Side-chain recognition between a minibinder and a HAD hydrolase

The surface covered by the binder in this study lies on a family IA HAD hydrolase from Bacillota. On one side, helices present aromatic rings and long basic side chains. On the other, loops mix hydrophobic side chains and lysines with exposed backbone groups. The binder was a helical protein of 90 residues.

Target sequence: MISDKTELLIFDMDGLLVDTERVYLEGWLYALNKQHVAIAEAVVKSWVGKSFHDTHAYLMQVCHEEALCARIRKDREQYIYQCLENGTLSAMPYARDALQAAREYGYRTGLATSSLKKRSTAILAHLGLLSYLDIPVFADDVIKLKPYPDLYLEVLRRAQVPCEHAAAFEDSLTGVQAAVAAGIQTVRIPDHRFIDVEDTASDVDCAENLSCVRAMLEQLNT

Starting binder sequence: SYDLSASEIAAILSNAMMLYFDLLDSPDAKSPKNQRLMAKLAGIIAKLSFSLEATEAIERGEGDPGDGPIVYALNKAAIEQLKEVREELK

A model of the two together, with the target as the first chain:
């Protein structure tokens, strides 16, 4: 799955290291209900994985008012942090083990997230994952978000390693596209709860979960 | 280059919008600095929204050929202004 020249492992955050996509959907449903916005749950579920621009447009189509949209986004943000505090927002399966394995075998770690630094660091620090990430890059650090390679290129630049010496782990097609566009060998770990019908093909290796990281590193170091 | 596809413009627009709403939700939202930065971001969002719509039309074969130089100029201004906002937030 990854080259023996690999020295840097780069991880996505949302839906890969942390179970945020579930909580993001729950947060939409909570916030819309709190503001008495009538909308089918299936419609809201279709917003999962879409860009901020797209979801804002969808929200405006339903709300017709910027102030209401802003209140809903604020309520959703509060819901996400409540889930973090009460333990219902947690790490994805084997996420901590993958980061521990990277450290044990002497690999540097990067983060390439489309989320802002404030939210990302709060979540990762609370879950005890932030200290395992040597080179975190956030939406704040780039101009173009995924599927463009900008986040991944910034990790490579800070790490001072060529793309051939890195491997990336992603859950989404958009994220895989970003990593591949940066020239980085990519392993996809799809979240079957949120796979779109159009999201059926990828030219990269797939794994069921992040347990593949320890397995790969053990194999490369035997 | 500022000769961007609709997909590229959308990726930048999403980033600018995320930052705008982050400042809006901040305890310091009403500070003079954040009000000025939010006003700059609103202008950036407006430029990119126009550019996106015009570029999408061009990509569908419905566009006005005369919009190309305007879109290029708006993309350039929006990206340079977004970089300035980011530097102020560091």
């Amino acid at each position: 799955m990854i080259s023996d020249k690999t020295e840097l492992l780069i991880f996505d955050m949302d839906g890969l290291l942390v179970d945020t996509e579930r909580v993001y959907l729950e947060g939409w449903l909570y916030a819309l209900n709190k503001q008495h916005v009538a909308i089918a749950e299936a419609v809201v579920k279709s917003w999962v994985g879409k860009s901020f621009h797209d979801t804002h447009a969808y929200l405006m189509q339903v709300c017709h008012e910027e102030a209401l949209c802003a209140r809903i986004r604020k309520d959703r943000e509060q819901y996400i942090y409540q889930c973090l505090e009460n333990g219902t927002l947690s790490a994805m399966p084997y996420a901590r083990d993958a980061l521990q394995a990277a450290r044990e075998y002497g690999y540097r770690t990067g983060l390439a997230t489309s989320s802002l630094k404030k939210r990302s660091t709060a979540i990762l620090a609370h879950l005890g994952l932030l200290s395992y990430l040597d080179i975190p890059v956030f939406a704040d650090d780039v101009i173009k978000l995924k599927p463009y390679p900008d986040l991944y290129l910034e990790v490579l630049r800070r790490a001072q390693v060529p793309c051939e010496h890195a491997a990336a782990f992603e859950d989404s097609l958009t994220g895989v596209q970003a990593a591949v566009a940066a020239g980085i060998q990519t392993v996809r770990i799809p979240d079957h709860r949120f796979i779109d019908v159009e999201d059926t093909a990828s030219d990269v290796d797939c794994a069921e979960n992040l347990s593949c990281v320890r397995a790969m590193l053990e194999q490369l170091n035997t | 280059s500022y000769d961007l596809s609709a997909s590229e413009i959308a990726a930048i627009l999403s980033n600018a919008m995320m930052l705008y709403f982050d400042l809006l939700d901040s305890p310091d939202a009403k500070s003079p600095k954040n009000q000025r930065l939010m006003a700059k971001l609103a202008g950036i969002i407006a430029k990119l929204s126009f550019s996106l719509e015009a570029t999408e039309a061009i990509e569908r074969g419905e566009g006005d050929p005369g919009d190309g130089p305007i879109v290029y100029a708006l993309n350039k201004a929006a990206i340079e202004q977004l970089k300035e906002v980011r530097e102020e937030l560091k």

Every structure here was predicted, and every statement about binding was inferred from those models without any measurement.

In the starting design, the binder's first helix supplied most of the interface, running from target Tyr148 and Lys144, past Phe52 and His53, to Arg73 and Lys74. Its third helix rested against target Ile143 and Asp140. A script chose the mutations, and each design was made from, and compared with, the best design so far.

1. The mutations E8K, I12L and R86K together gave a far lower predicted affinity. Binder Glu8 had formed a salt bridge with target Lys144, Ile12 had lain against target Ile143 and Lys144, and Arg86 had hydrogen-bonded to the backbone of target Asp140. The variant could not be placed reliably on the target. Repulsion between the new Lys8 and target Lys144 is a plausible cause, although that mutation was not isolated.

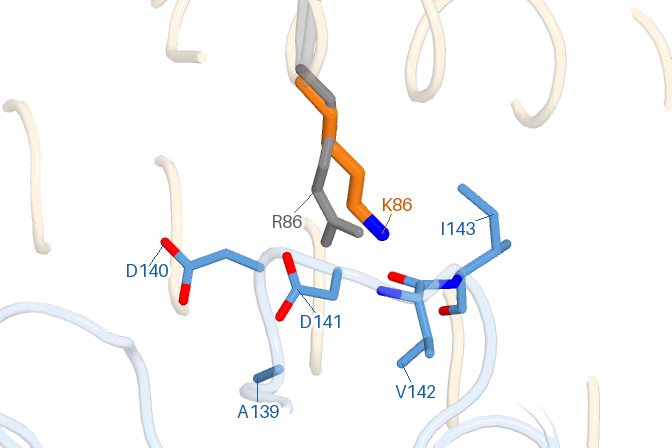
R86K is overlaid on the earlier design's pose near target Asp140, Val142 and Ile143, with the old side chain gray, the new one orange and target residues blue. Here and below, any dashes link polar atoms that lie close in one sampled model; a bond that most other predictions lack is treated as absent in the text.

2. With A11Y alone, predicted affinity was far lower. Binder Ala11 had sat against target Lys144 and Tyr148, and the tyrosine variant had no dependable binding mode. A space suited to a methyl group probably could not take an aromatic ring.

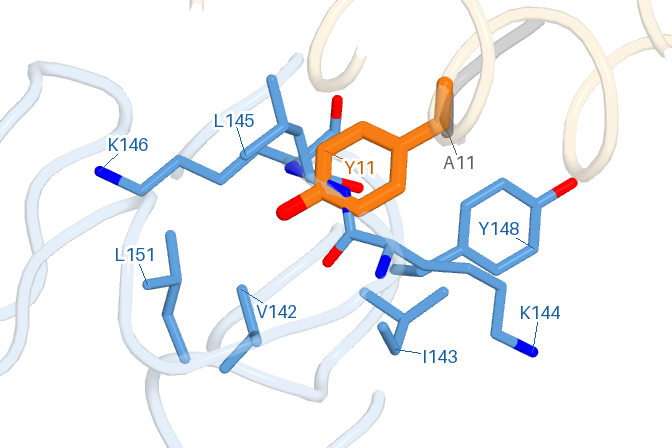
A11Y is superposed on the earlier pose, beside target Lys144, Leu145 and Tyr148.

3. L13T lowered the predicted affinity. Both leucine and threonine touched target His53, so the contact itself survived. The shorter, more polar threonine may have covered the ring less well, and it is also less suited to a helix.

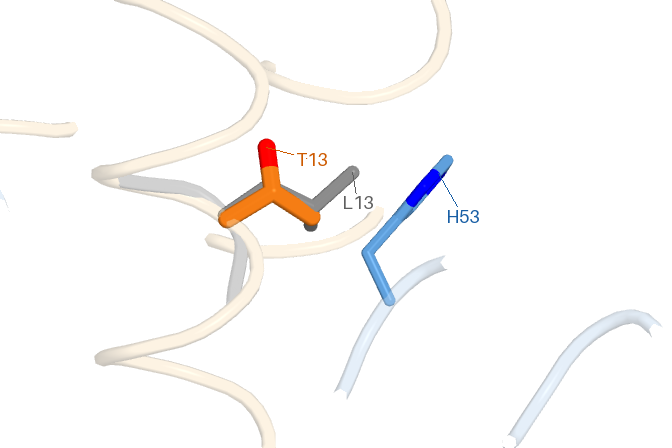
L13T is shown next to target His53.

4. Combining E8Y, M17W and F21Y left predicted affinity far lower. Binder Tyr8 hydrogen-bonded to target Lys144, but the salt bridge was gone. Trp17 kept methionine's contacts with target Phe52 and His56 while losing His53, and Tyr21 met the same residues as phenylalanine had. Elsewhere, binder Ala11 parted from target Lys144, and binder Asn15 lost its hydrogen bond to the backbone of target Ala139. The helix seems to have been seated less well, though no single mutation can be blamed.

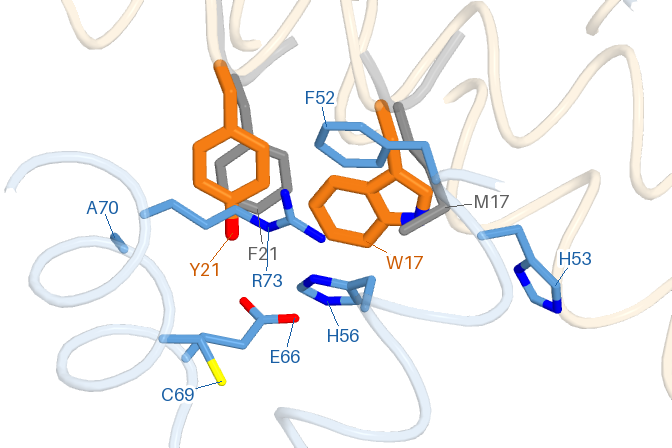
F21Y and M17W appear with target Phe52, His53, His56, Ala70 and Arg73.

5. Predicted affinity was much lower for S7M, E8V and M18I, and no trustworthy complex emerged. The mutations removed the hydroxyl that bonded binder Ser7 to target Tyr148 and the charge that paired Glu8 with target Lys144. They also put a branched side chain where flexible Met18 had met target Phe52, Ser115 and Leu116. Any of these could have contributed.

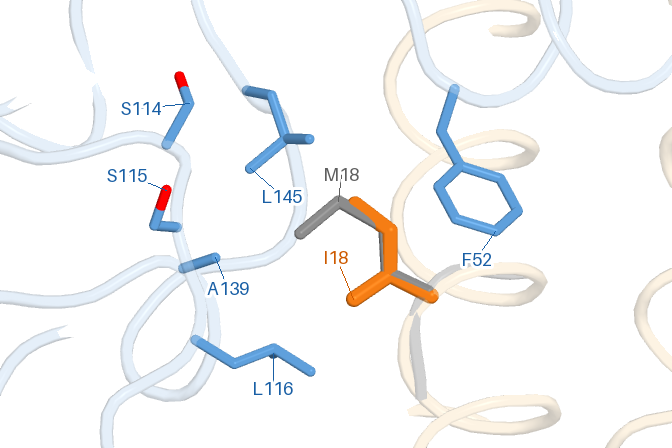
M18I is laid onto the earlier pose among target Phe52, Ser114, Ser115 and Leu116.

6. M18Q gave a higher predicted affinity and was carried forward. Glutamine retained methionine's contacts with target Phe52 and Leu116, gave up Ser115, and added a hydrogen bond to the backbone of Ser114. Binder Asn15 also gained packing against target Ala139, while binder Leu52 left target His53. The site appears to suit a side chain of methionine's reach with an amide tip that can satisfy exposed backbone.

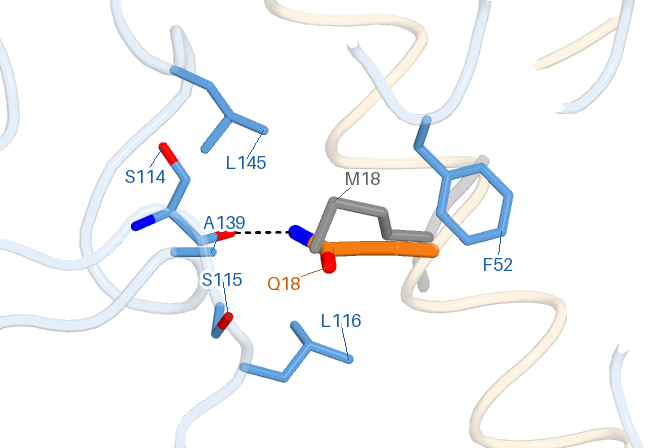
M18Q is shown with target Phe52, Ser114, Ser115 and Leu116.

7. A design carrying A11W, Q18D and R86L had far lower predicted affinity and could not be positioned with confidence. Tryptophan brought bulk to the site where tyrosine had already fared badly. Aspartate lacked the reach and amide with which binder Gln18 met target Ser114. Leucine's side chain could not replace the hydrogen bonds that binder Arg86 by then made to the backbone of target Asp140 and Val142. Their separate effects are unknown.

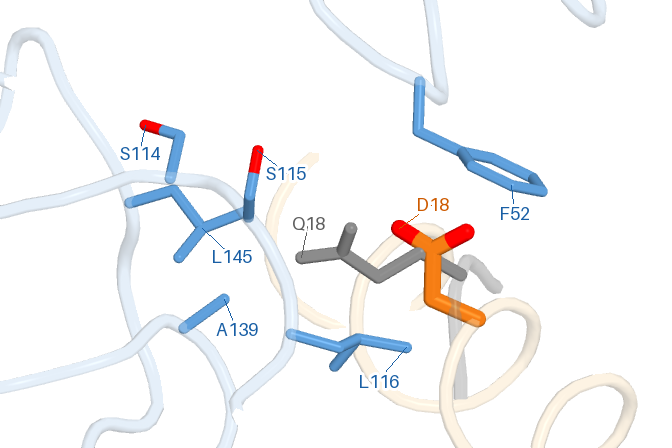
Q18D is drawn near target Phe52, Ser114 and Leu116.

8. The single mutation I79Q made predicted affinity far lower. Ile79, on the binder's third helix, had rested against target Ile143, and the variant gave no reliable complex. This suggests that hydrophobic cover for Ile143 mattered here, although an effect on the binder's own fold is also possible.

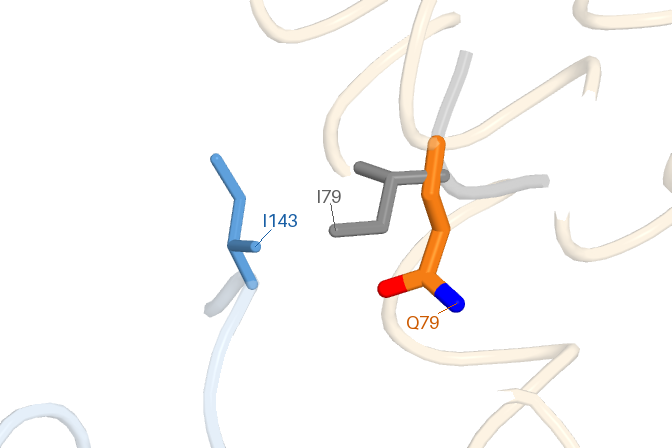
I79Q is shown facing target Ile143.

9. Predicted affinity was higher with R86Q, which joined M18Q in the best design so far. Like arginine, binder Gln86 hydrogen-bonded to the backbone of target Asp140 and Val142, but its packing moved from Val142 and Ile143 to Asp140. The contacts do not clearly explain the gain. A shorter side chain may make the same bonds with less loss of freedom.

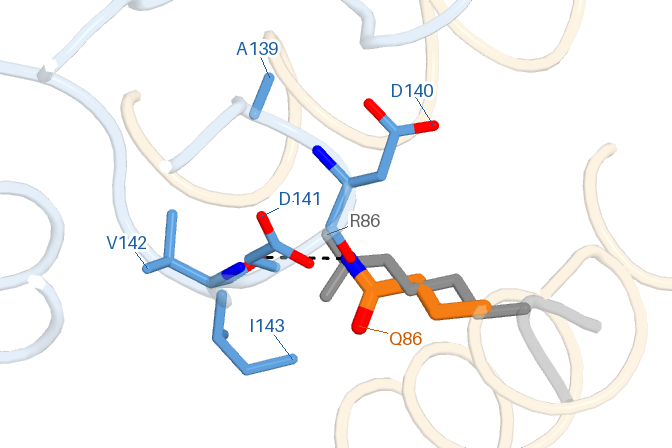
R86Q appears alongside target Asp140, Val142 and Ile143.

10. E8M, S14A and D22N brought a much lower predicted affinity, with no credible bound arrangement. Methionine could not keep the salt bridge to target Lys144, and alanine lacked the hydroxyl through which binder Ser14 bonded to target Ser51 and the His53 backbone. Binder Asp22, which had touched target Leu116, lost its charge. The combined loss of polar interactions is a likely explanation.

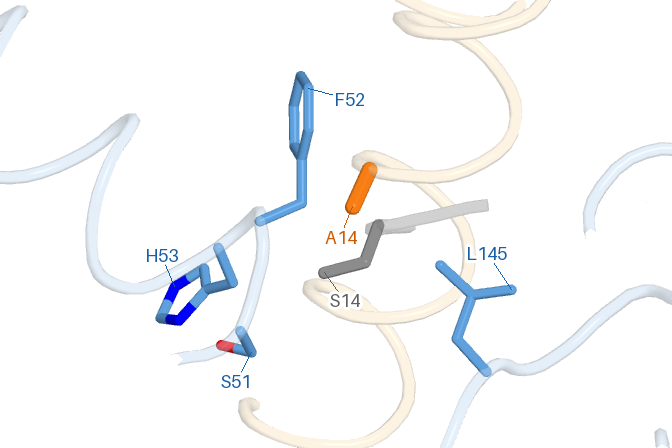
S14A is shown with target Ser51, Phe52 and His53.

11. K83E left predicted affinity essentially unchanged and was not kept. Glutamate lay against target Ile143 as lysine had, which suggests that charge mattered little at this binder position.

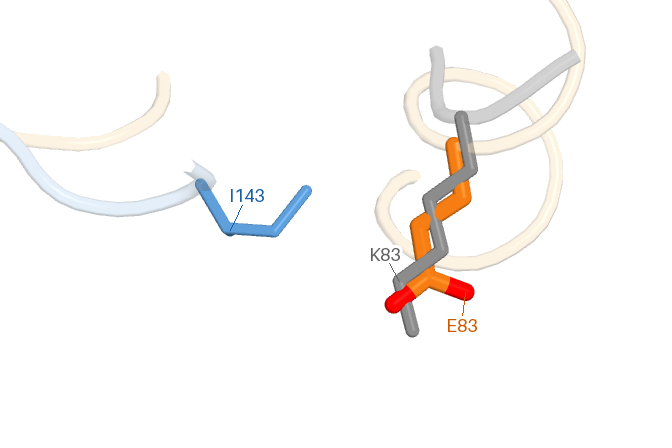
K83E is drawn beside target Ile143.

12. For E8A, F21L and L82K, predicted affinity was far lower, and the binder's placement became uncertain. Alanine removed the charged partner of target Lys144. Leucine replaced the ring that had met target Phe52, His56 and Arg73, and lysine put a charge where binder Leu82 had covered target Ile143. Each is a possible cost.

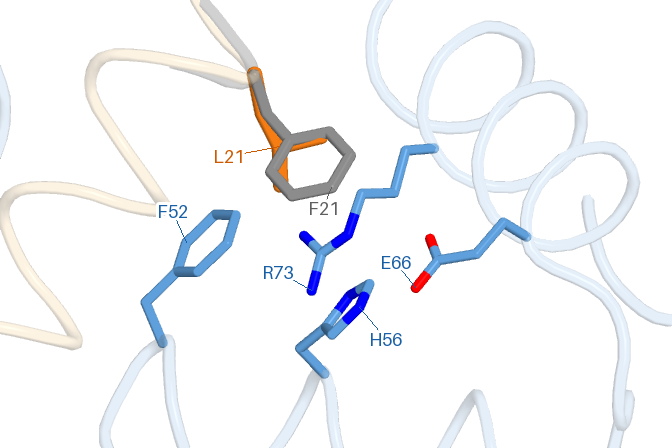
F21L is overlaid on the earlier pose with target Phe52, His56, Glu66 and Arg73.

13. S7A, L24F and K83Y together lowered predicted affinity. Binder Ala7 lost serine's hydrogen bond to target Tyr148, and binder Ala11 lost contact with target Lys144. Phe24 only grazed the target, as leucine had, while Tyr83 maintained the contact with target Ile143. The losses near the start of the first helix offer the simplest explanation, but it remains an inference.

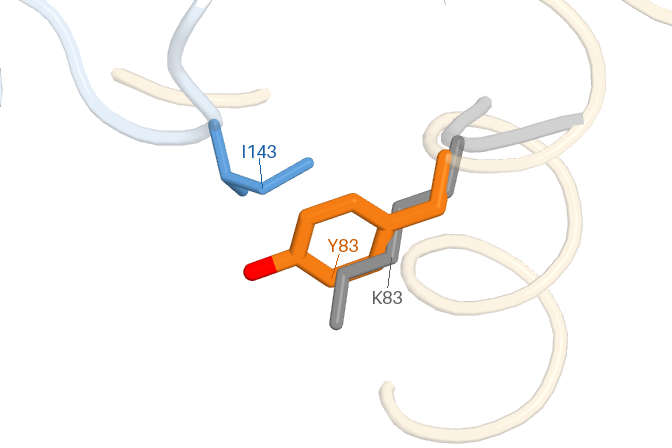
K83Y is shown next to target Ile143.

14. A far lower predicted affinity followed S7R, E8D and S14L, and the model settled on no convincing complex. Both binder serines had made hydrogen bonds, Ser7 to target Tyr148 and Ser14 to target Ser51 and the His53 backbone. Larger replacements may have crowded those sites, and Asp8, though still acidic, may have been too short to pair well with target Lys144.

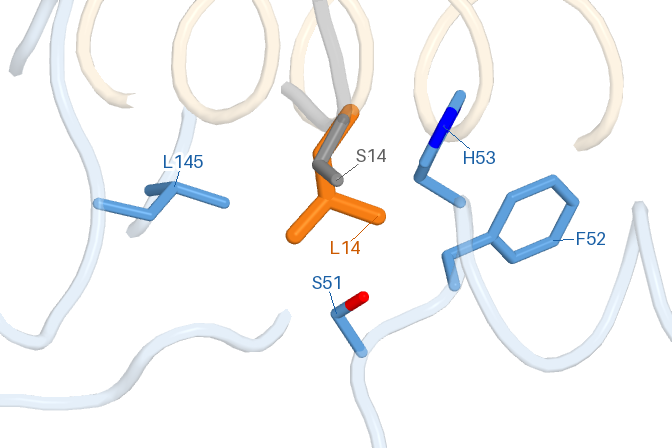
S14L appears among target Ser51, Phe52, His53 and Leu145.

15. S14D, F21Y and D25F gave a higher predicted affinity, and all were carried forward. Binder Asp14 gave up serine's bond to target Ser51 but hydrogen-bonded to the backbone of Phe52 and His53 and to the His53 side chain, while also lying against Phe52. Carboxylates are good partners for the free backbone NH groups at the start of a helix, which may apply here. Binder Tyr21 kept phenylalanine's contacts and also reached target Ala70. Phe25 lay against target Arg73 and Lys74, which aspartate had only brushed, and binder Ala11 gained a backbone-to-backbone hydrogen bond with target Leu145. The gain belongs to the set, since none was tested alone.

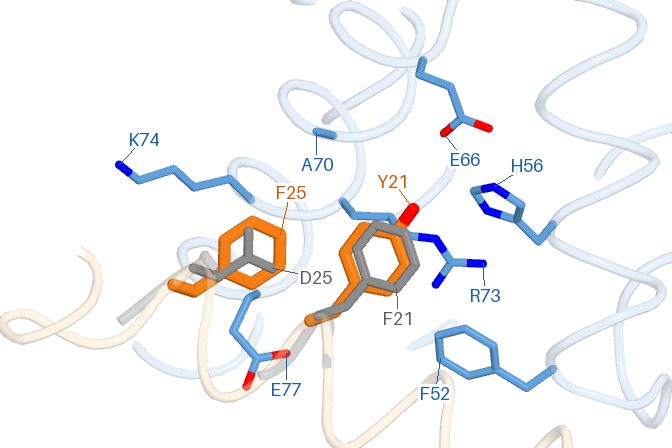
F21Y and D25F are shown with target Phe52, His56, Ala70, Arg73 and Lys74.

16. Predicted affinity stayed about the same with L19M, so leucine was retained. Either side chain met target Leu116, and added packing between binder Asp14 and target His53 brought no evident benefit. The two hydrophobic residues appeared interchangeable here.

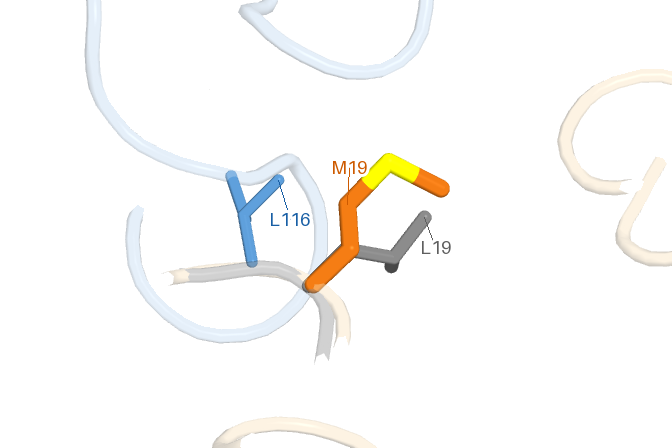
L19M is drawn beside target Leu116.

17. K83Y on its own made no appreciable difference to predicted affinity and was not adopted. Tyrosine scarcely reached target Ile143, where lysine had been in contact. This tolerance hints that the decline in design 13 arose from its other mutations, although the surrounding sequence had since changed.

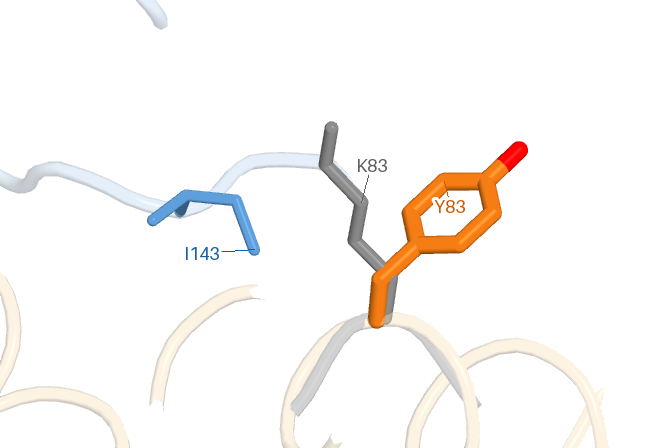
K83Y appears with target Ile143.

The best design overall was design 15, which differed from the start by S14D, M18Q, F21Y, D25F and R86Q. Its predicted affinity was far higher than that of the starting design, and its interface was modelled with confidence.

Final binder sequence: SYDLSASEIAAILDNAMQLYYDLLFSPDAKSPKNQRLMAKLAGIIAKLSFSLEATEAIERGEGDPGDGPIVYALNKAAIEQLKEVQEELK

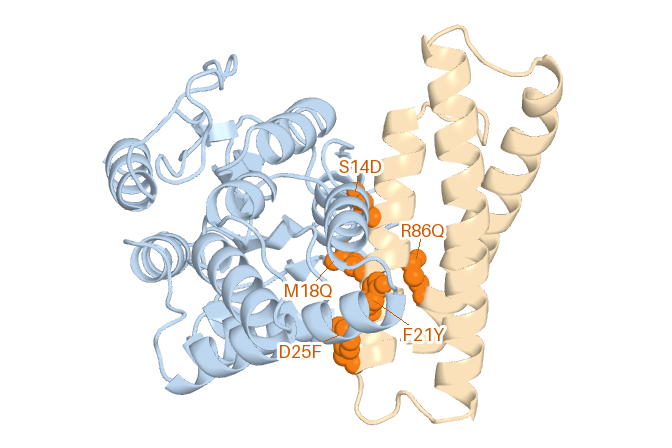
The final complex is shown with the target pale blue, the binder pale orange and the side chains that differ from the start as orange spheres.

The predictions favor a binder that fits closely around the target loop bearing Ile143, Lys144 and Tyr148. On the binder's first helix, this meant a hydroxyl at position 7, glutamate at 8, a small residue at 11 and Asn15 bonded to the target backbone. Every design that replaced Glu8 had far lower predicted affinity, though always alongside other mutations, and Asn15 was never varied. Binder Ile12, Ile79 and Leu82 gave target Ile143 hydrophobic cover, with the clearest evidence for Ile79.

Where the target exposes backbone, the models favor polar partners: glutamine at binder positions 18 and 86, each supported by a single mutation, and aspartate at 14, supported only in combination. Along the target's helices they favor leucine at binder position 13 and, less certainly, methionine at 17 and aromatic rings at 21 and 25. Positions 19 and 83 tolerated the replacements tried. The predictions argue against bulk at 11, polar replacements at 13 or 79, and giving up the salt bridge to target Lys144.